Fitting a nanobody to a Hydrogenimonas beta-lactamase

How does a protein grip a surface where water-loving carboxylates lie beside aromatic rings and methionines? That is the problem posed by this largely helical site on a beta-lactamase from Hydrogenimonas.

The target, possibly a single domain: MEEKQYTLDEAIELYENEKYEESLKALKQHKKNAEAQYYLGMIYYEGFGVEKDIETAKYWFKRASRQGSLDGEYMLLCCEGNTTSCCKA

The starting nanobody: QVQLVETGGGLVQPGGSLRLSCTASGFKILLYYMNWVRQAPGKGLEWLSSIRPRDGTTTYADSVKGRFTISRDNAKNTLYLQMNSLQPDDTAVYFCARSPGKIASGESDYWGQGTQVTVSS

The predicted pose of the binder on its target:
């Protein structure tokens, strides 16, 4: 079978439709993009379609943060356990 | 613990307006789909409106488009529903709900207890 190519928007749409395994595959085609890195982090942070893995989530959120993602930075802090603000919203 | 609490319901005359609030704790509303859903007496759940995580794109059911406005205040972690031109058919319990994705494609994972809105002369 041929490997399907996804745009970034398609990968995010899959995430938003809760097609998490396919979204993960699609997001990995965009590993350098800060948006994709944020969503990769969320997948592992929440355990969407995969076993929850905070260290992998931190890796992706850190990469997004280094590219200026404010949401990636926020989520990285949550993963590091340095603040209760993640639990308070 | 994730918690959602709706307020702002009440009795209003036809043509009136109400603003509902939903205060969230345990997560940032900015980062999840947030939804308004209602249940009229003797009826099932009716999705009304959603706001998309991060960029805040809003969507509405045709039944409320033009009359209802979803919004959020991320600093207060509060979701709003401004309801204008209310009619008796809008009488229902109104719920806010968090979902990981679009409500039409999956279920909300956390719900508030609801607030009653009654539109009557």

All structures and binding outcomes here are computed, with no experiment behind them. Numbering is sequential along each chain. Every edit is made to the nanobody, on the running best.

1. Problem: Is there any binding benefit from L31S with Y32F, in CDR1? Solution: None; the pair is a predicted liability. L31 rests against target D71, Y74 and M75, while Y32 hydrogen-bonds to target E46. The variant has no reliable pose, but lost nonpolar bulk, the missing hydroxyl or both could be responsible.

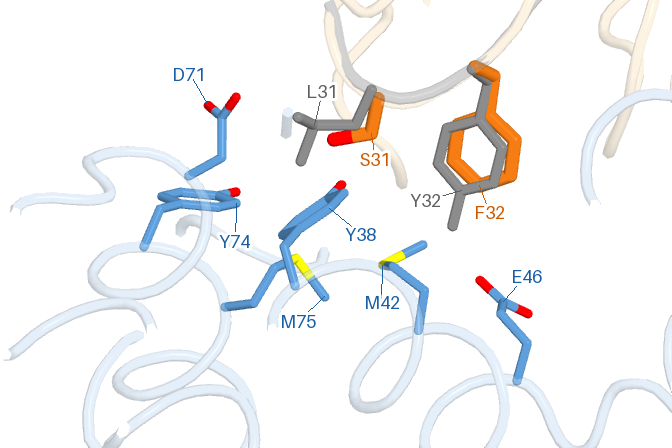
L31S and Y32F are laid onto the earlier pose near target E46, D71, Y74 and M75, with old side chains gray, new ones orange and target residues blue. The close-ups each come from a single predicted structure, whose polar contacts are dashed; only those that persist from model to model count as bonds in the text.

2. Problem: Is a colleague right that P100S with G101R, in CDR3, weakens binding? Solution: Yes, by prediction. P100 lies against target F48, and G101 grazes target E16 and E18. Arginine might seem suited to those acids, but no dependable pose emerges. Crowding or the loss of proline's rigid ring may outweigh any attraction.

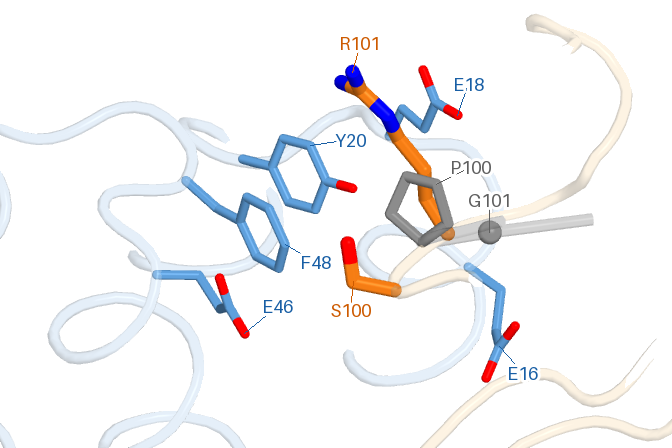
P100S and G101R appear with target E16, E18 and F48.

3. Problem: Would K102N, in CDR3, be a step backward? Solution: Yes, predicted binding worsens. K102 forms a salt bridge with target E13 and a backbone hydrogen bond with target E16. Asparagine's placement is uncertain, but being neutral it cannot keep the bridge, which probably explains the cost.

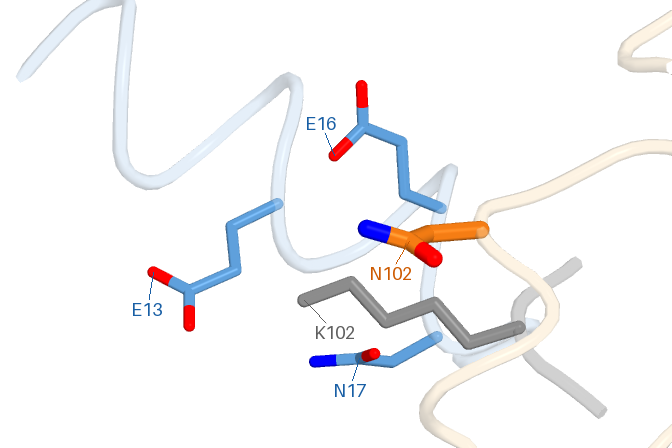
K102N appears with target E13, E16 and N17.

4. Problem: How does G26P with Y33H, in CDR1, stack up against the running best? Solution: Behind it in modelled binding. The G26 backbone hydrogen-bonds to that of target C87, and Y33 touches and hydrogen-bonds to target E16. The new contacts are unresolved; proline may strain the backbone, or histidine may fall short of the acid.

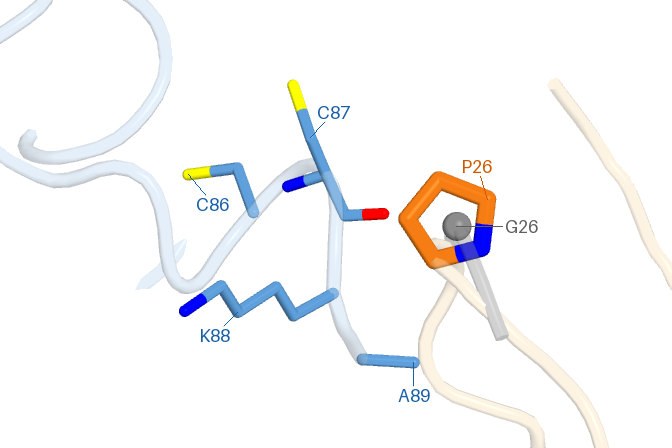
G26P is laid onto the earlier pose near target C86, C87 and K88.

5. Problem: Does G101Y bring any binding benefit? Solution: No, it is expected to hurt. Glycine only brushes target E16 and E18, and tyrosine finds no convincing placement. CDR3 may need glycine's small size or flexibility here.

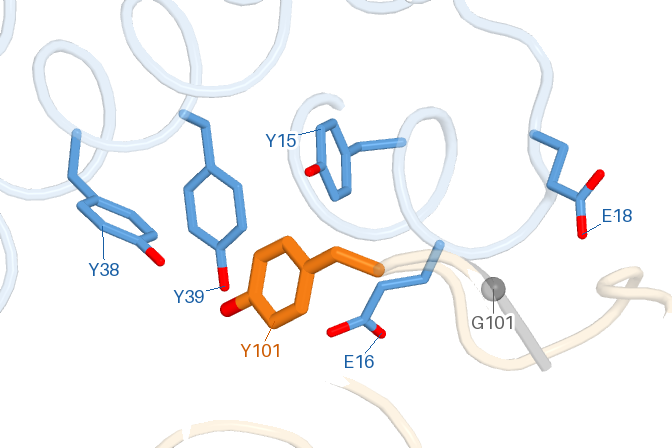
G101Y is laid onto the earlier pose near target Y15, E16 and E18.

6. Problem: Does R52L with S105R bind more poorly, as a colleague suspects? Solution: Yes, the prediction agrees. R52 in CDR2 pairs with target E16, and S105 in CDR3 touches target N17. Leucine forfeits a salt bridge and arginine may crowd its neighbours, but with paired edits and no trustworthy pose, the blame cannot be divided.

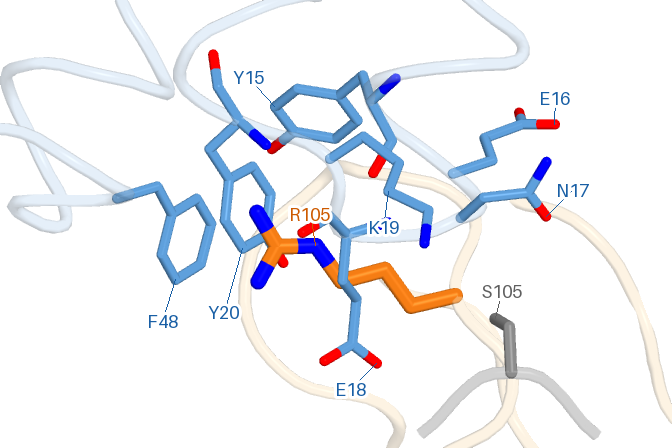
S105R is laid onto the earlier pose near target N17 and E18.

7. Problem: Would L31Y set this binder back? Solution: Yes, computed binding declines. Leucine offers a purely nonpolar surface to target D71, Y74 and M75. Tyrosine cannot be placed with confidence; perhaps its hydroxyl is costly to bury there.

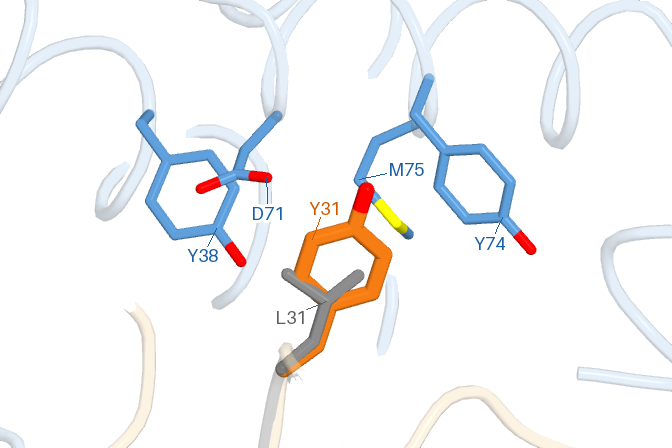
L31Y is laid onto the earlier pose near target D71, Y74 and M75.

8. Problem: How does P100M compare with the running best? Solution: It trails in predicted binding. Methionine is nonpolar too, yet gives no settled pose to replace proline's contact with target F48. Proline's compact shape, or its restraint of CDR3, probably matters.

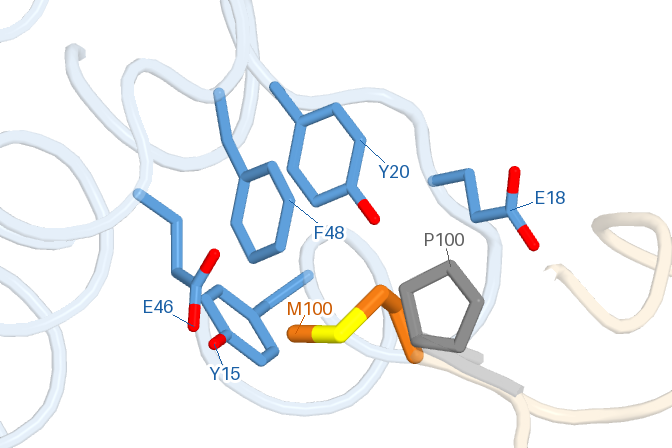
P100M is laid onto the earlier pose near target Y20 and F48.

9. Problem: Is there any binding benefit from S108H, in CDR3? Solution: Yes, a predicted benefit. Serine has no lasting contact, whereas histidine reaches target F48, plausibly because its ring suits an aromatic neighbour. Nearby, binder K102 gains packing against target E16, and binder S105 trades its contact with target N17 for a hydrogen bond to target E18. S108H is carried forward.

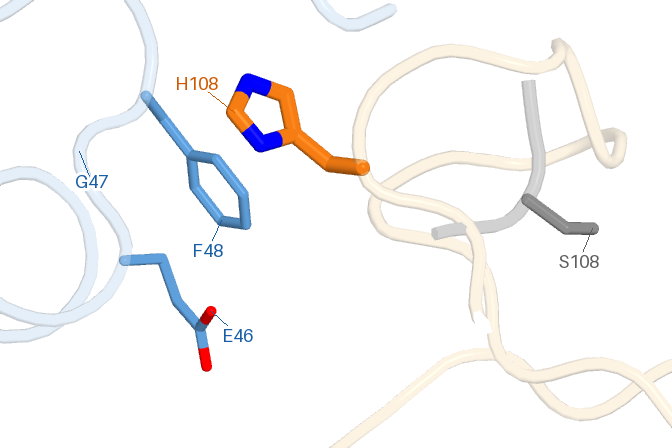
S108H appears near target F48, with the old binder laid onto the new pose.

10. Problem: A colleague thinks K28F with R54G binds more poorly than the running best; is that so? Solution: Yes, far more poorly, by prediction. K28 in CDR1 leans on target Y74, while R54 in CDR2 forms salt bridges with target E35 and D71 and lies against target Y38. No credible pose remains. Losing those bridges is a plausible cause, though this pair isolates neither edit.

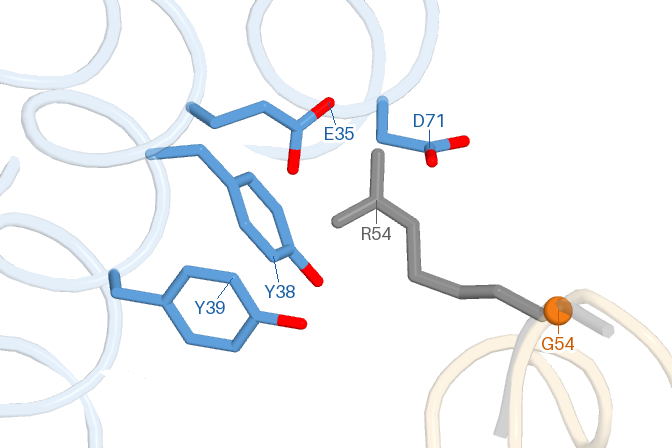
R54G is laid onto the earlier pose near target E35, Y38 and D71.

11. Problem: Would R54P with G101A be a step backward? Solution: Yes, a large one in modelled binding. Proline cannot keep arginine's bridges to target E35 and D71. Alanine may also disturb the hydrogen bond that the G101 backbone makes to target E18 in the running best. The variant's own contacts are uncertain.

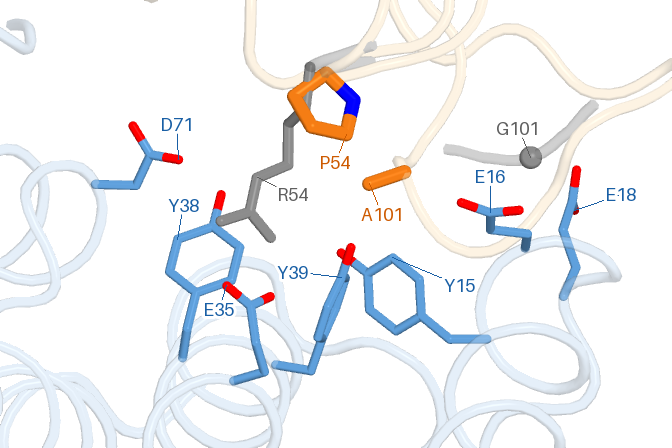
R54P and G101A are laid onto the earlier pose near target E18, E35 and D71.

12. Problem: How does L31E stack up against the running best? Solution: Far behind in predicted binding. Leucine sits against target D71 and Y74. Glutamate has no clear pose, but would presumably bring negative charge up to that aspartate while giving up nonpolar packing.

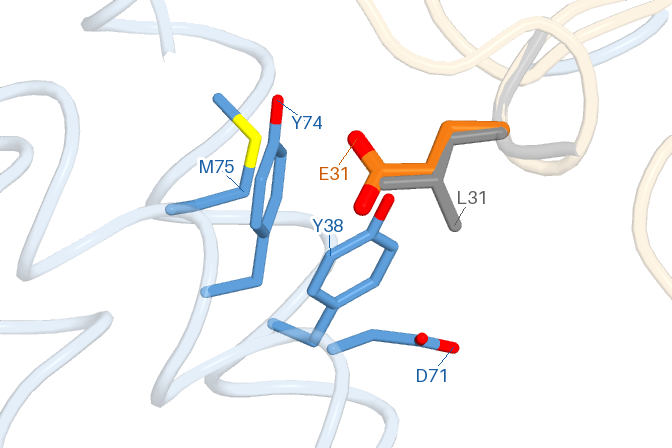
L31E is laid onto the earlier pose near target D71 and Y74.

13. Problem: Is anything gained from G101L? Solution: Nothing; it is a severe predicted liability. Glycine's backbone hydrogen-bonds to target E18, and the leucine variant cannot be reliably positioned. As with tyrosine, a side chain may obstruct the loop's close approach.

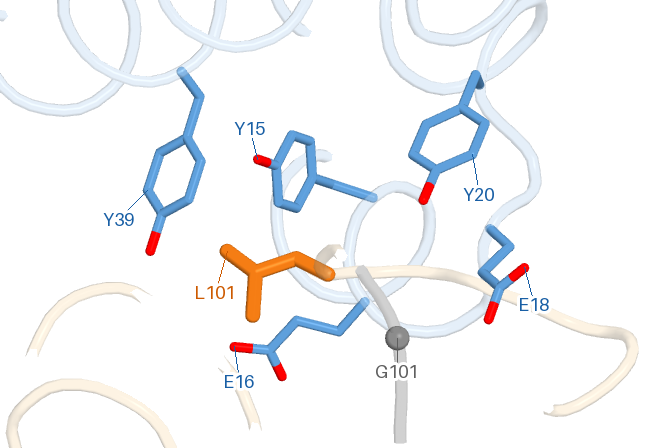
G101L is laid onto the earlier pose near target E16, E18 and Y20.

14. Problem: Is it true, as a colleague holds, that R54L weakens binding? Solution: Yes, computed binding falls sharply. Leucine, whose placement is unresolved, might still touch target Y38 but cannot pair with target E35 and D71. This lone edit suggests that arginine's charge and reach matter.

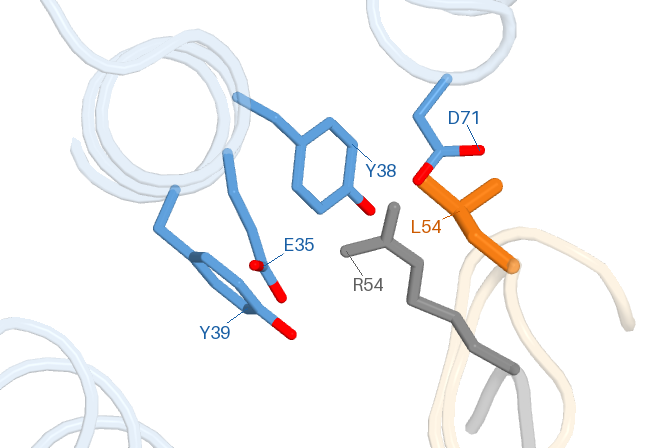
R54L appears with target E35, Y38, Y39 and D71.

15. Problem: Would L31F be a step backward? Solution: No, a predicted step forward. Leucine contacts target D71 and Y74 in the running best; phenylalanine keeps both and also reaches target M75. Since serine, glutamate and tyrosine all lose ground, the patch seems to favor bulk without a polar tip, although tyrosine is judged without S108H. L31F is carried forward.

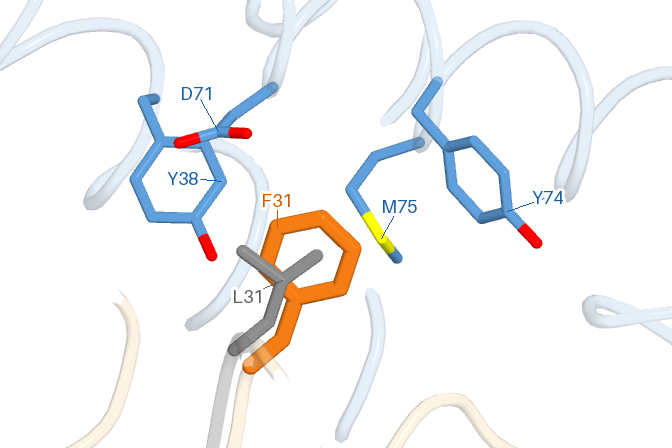
L31F appears with target Y38, D71, Y74 and M75.

16. Problem: How does K28F with A104L stack up against the running best? Solution: Ahead of it in predicted binding. Binder position 28 leaves target Y74 and only skims target S85, C86 and K88. In CDR3, A104 grazes target E18, whereas leucine holds no steady contact. These contacts do not explain the gain, and neither edit earns the credit alone. Both are carried forward.

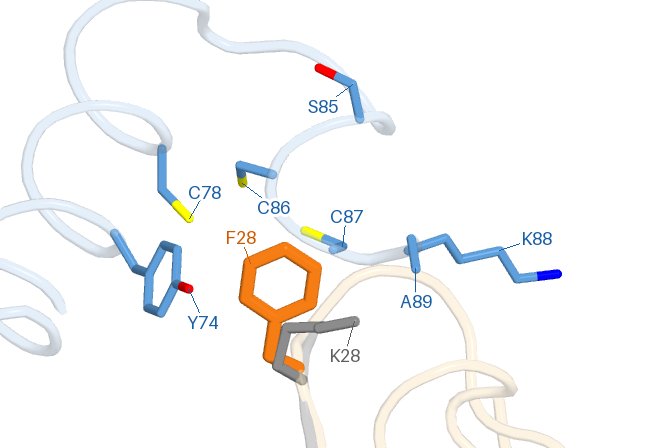
K28F appears with target Y74, S85, C86 and K88.

17. Problem: Is there any binding benefit from R98G, in CDR3? Solution: None; it is a major predicted liability. R98 forms a salt bridge with target E46, and glycine offers no contact in its place. Binder Y32 also loses its packing against target M42, as does binder P100 against target E18, so arginine may help brace both loops.

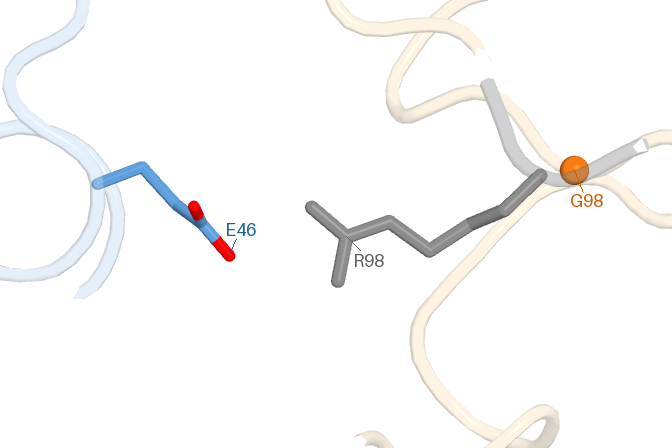
R98G appears with target E46.

The overall best is variant 16, carrying K28F, L31F, A104L and S108H. Its interface is confidently modelled, and its predicted binding is far better than the starting nanobody's.

Its sequence: QVQLVETGGGLVQPGGSLRLSCTASGFFILFYYMNWVRQAPGKGLEWLSSIRPRDGTTTYADSVKGRFTISRDNAKNTLYLQMNSLQPDDTAVYFCARSPGKILSGEHDYWGQGTQVTVSS

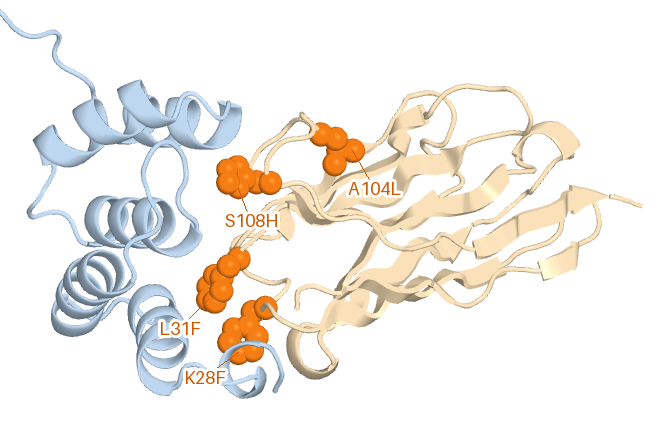
The final complex shows the target in pale blue and the binder in pale orange, with side chains that differ from the start as orange spheres.

What, then, does this target want? The predictions favor positive side chains facing its acids: binder R54 with target E35 and D71, R98 with target E46, and K102 with target E13. Binder R52 pairs with target E16, though no variant isolates its worth. The same caution covers binder Y32 and Y33, which hydrogen-bond to target E46 and E16.

Among these charges, the predictions favor rings: binder F31 against target Y38, D71, Y74 and M75, and binder P100 and H108 against target F48. Binder F28 and L104 are supported only as a pair. The edits they disfavor are those that strip the binder of a salt bridge, put a polar or acidic group at position 31, replace the proline at 100, or give G101 a side chain.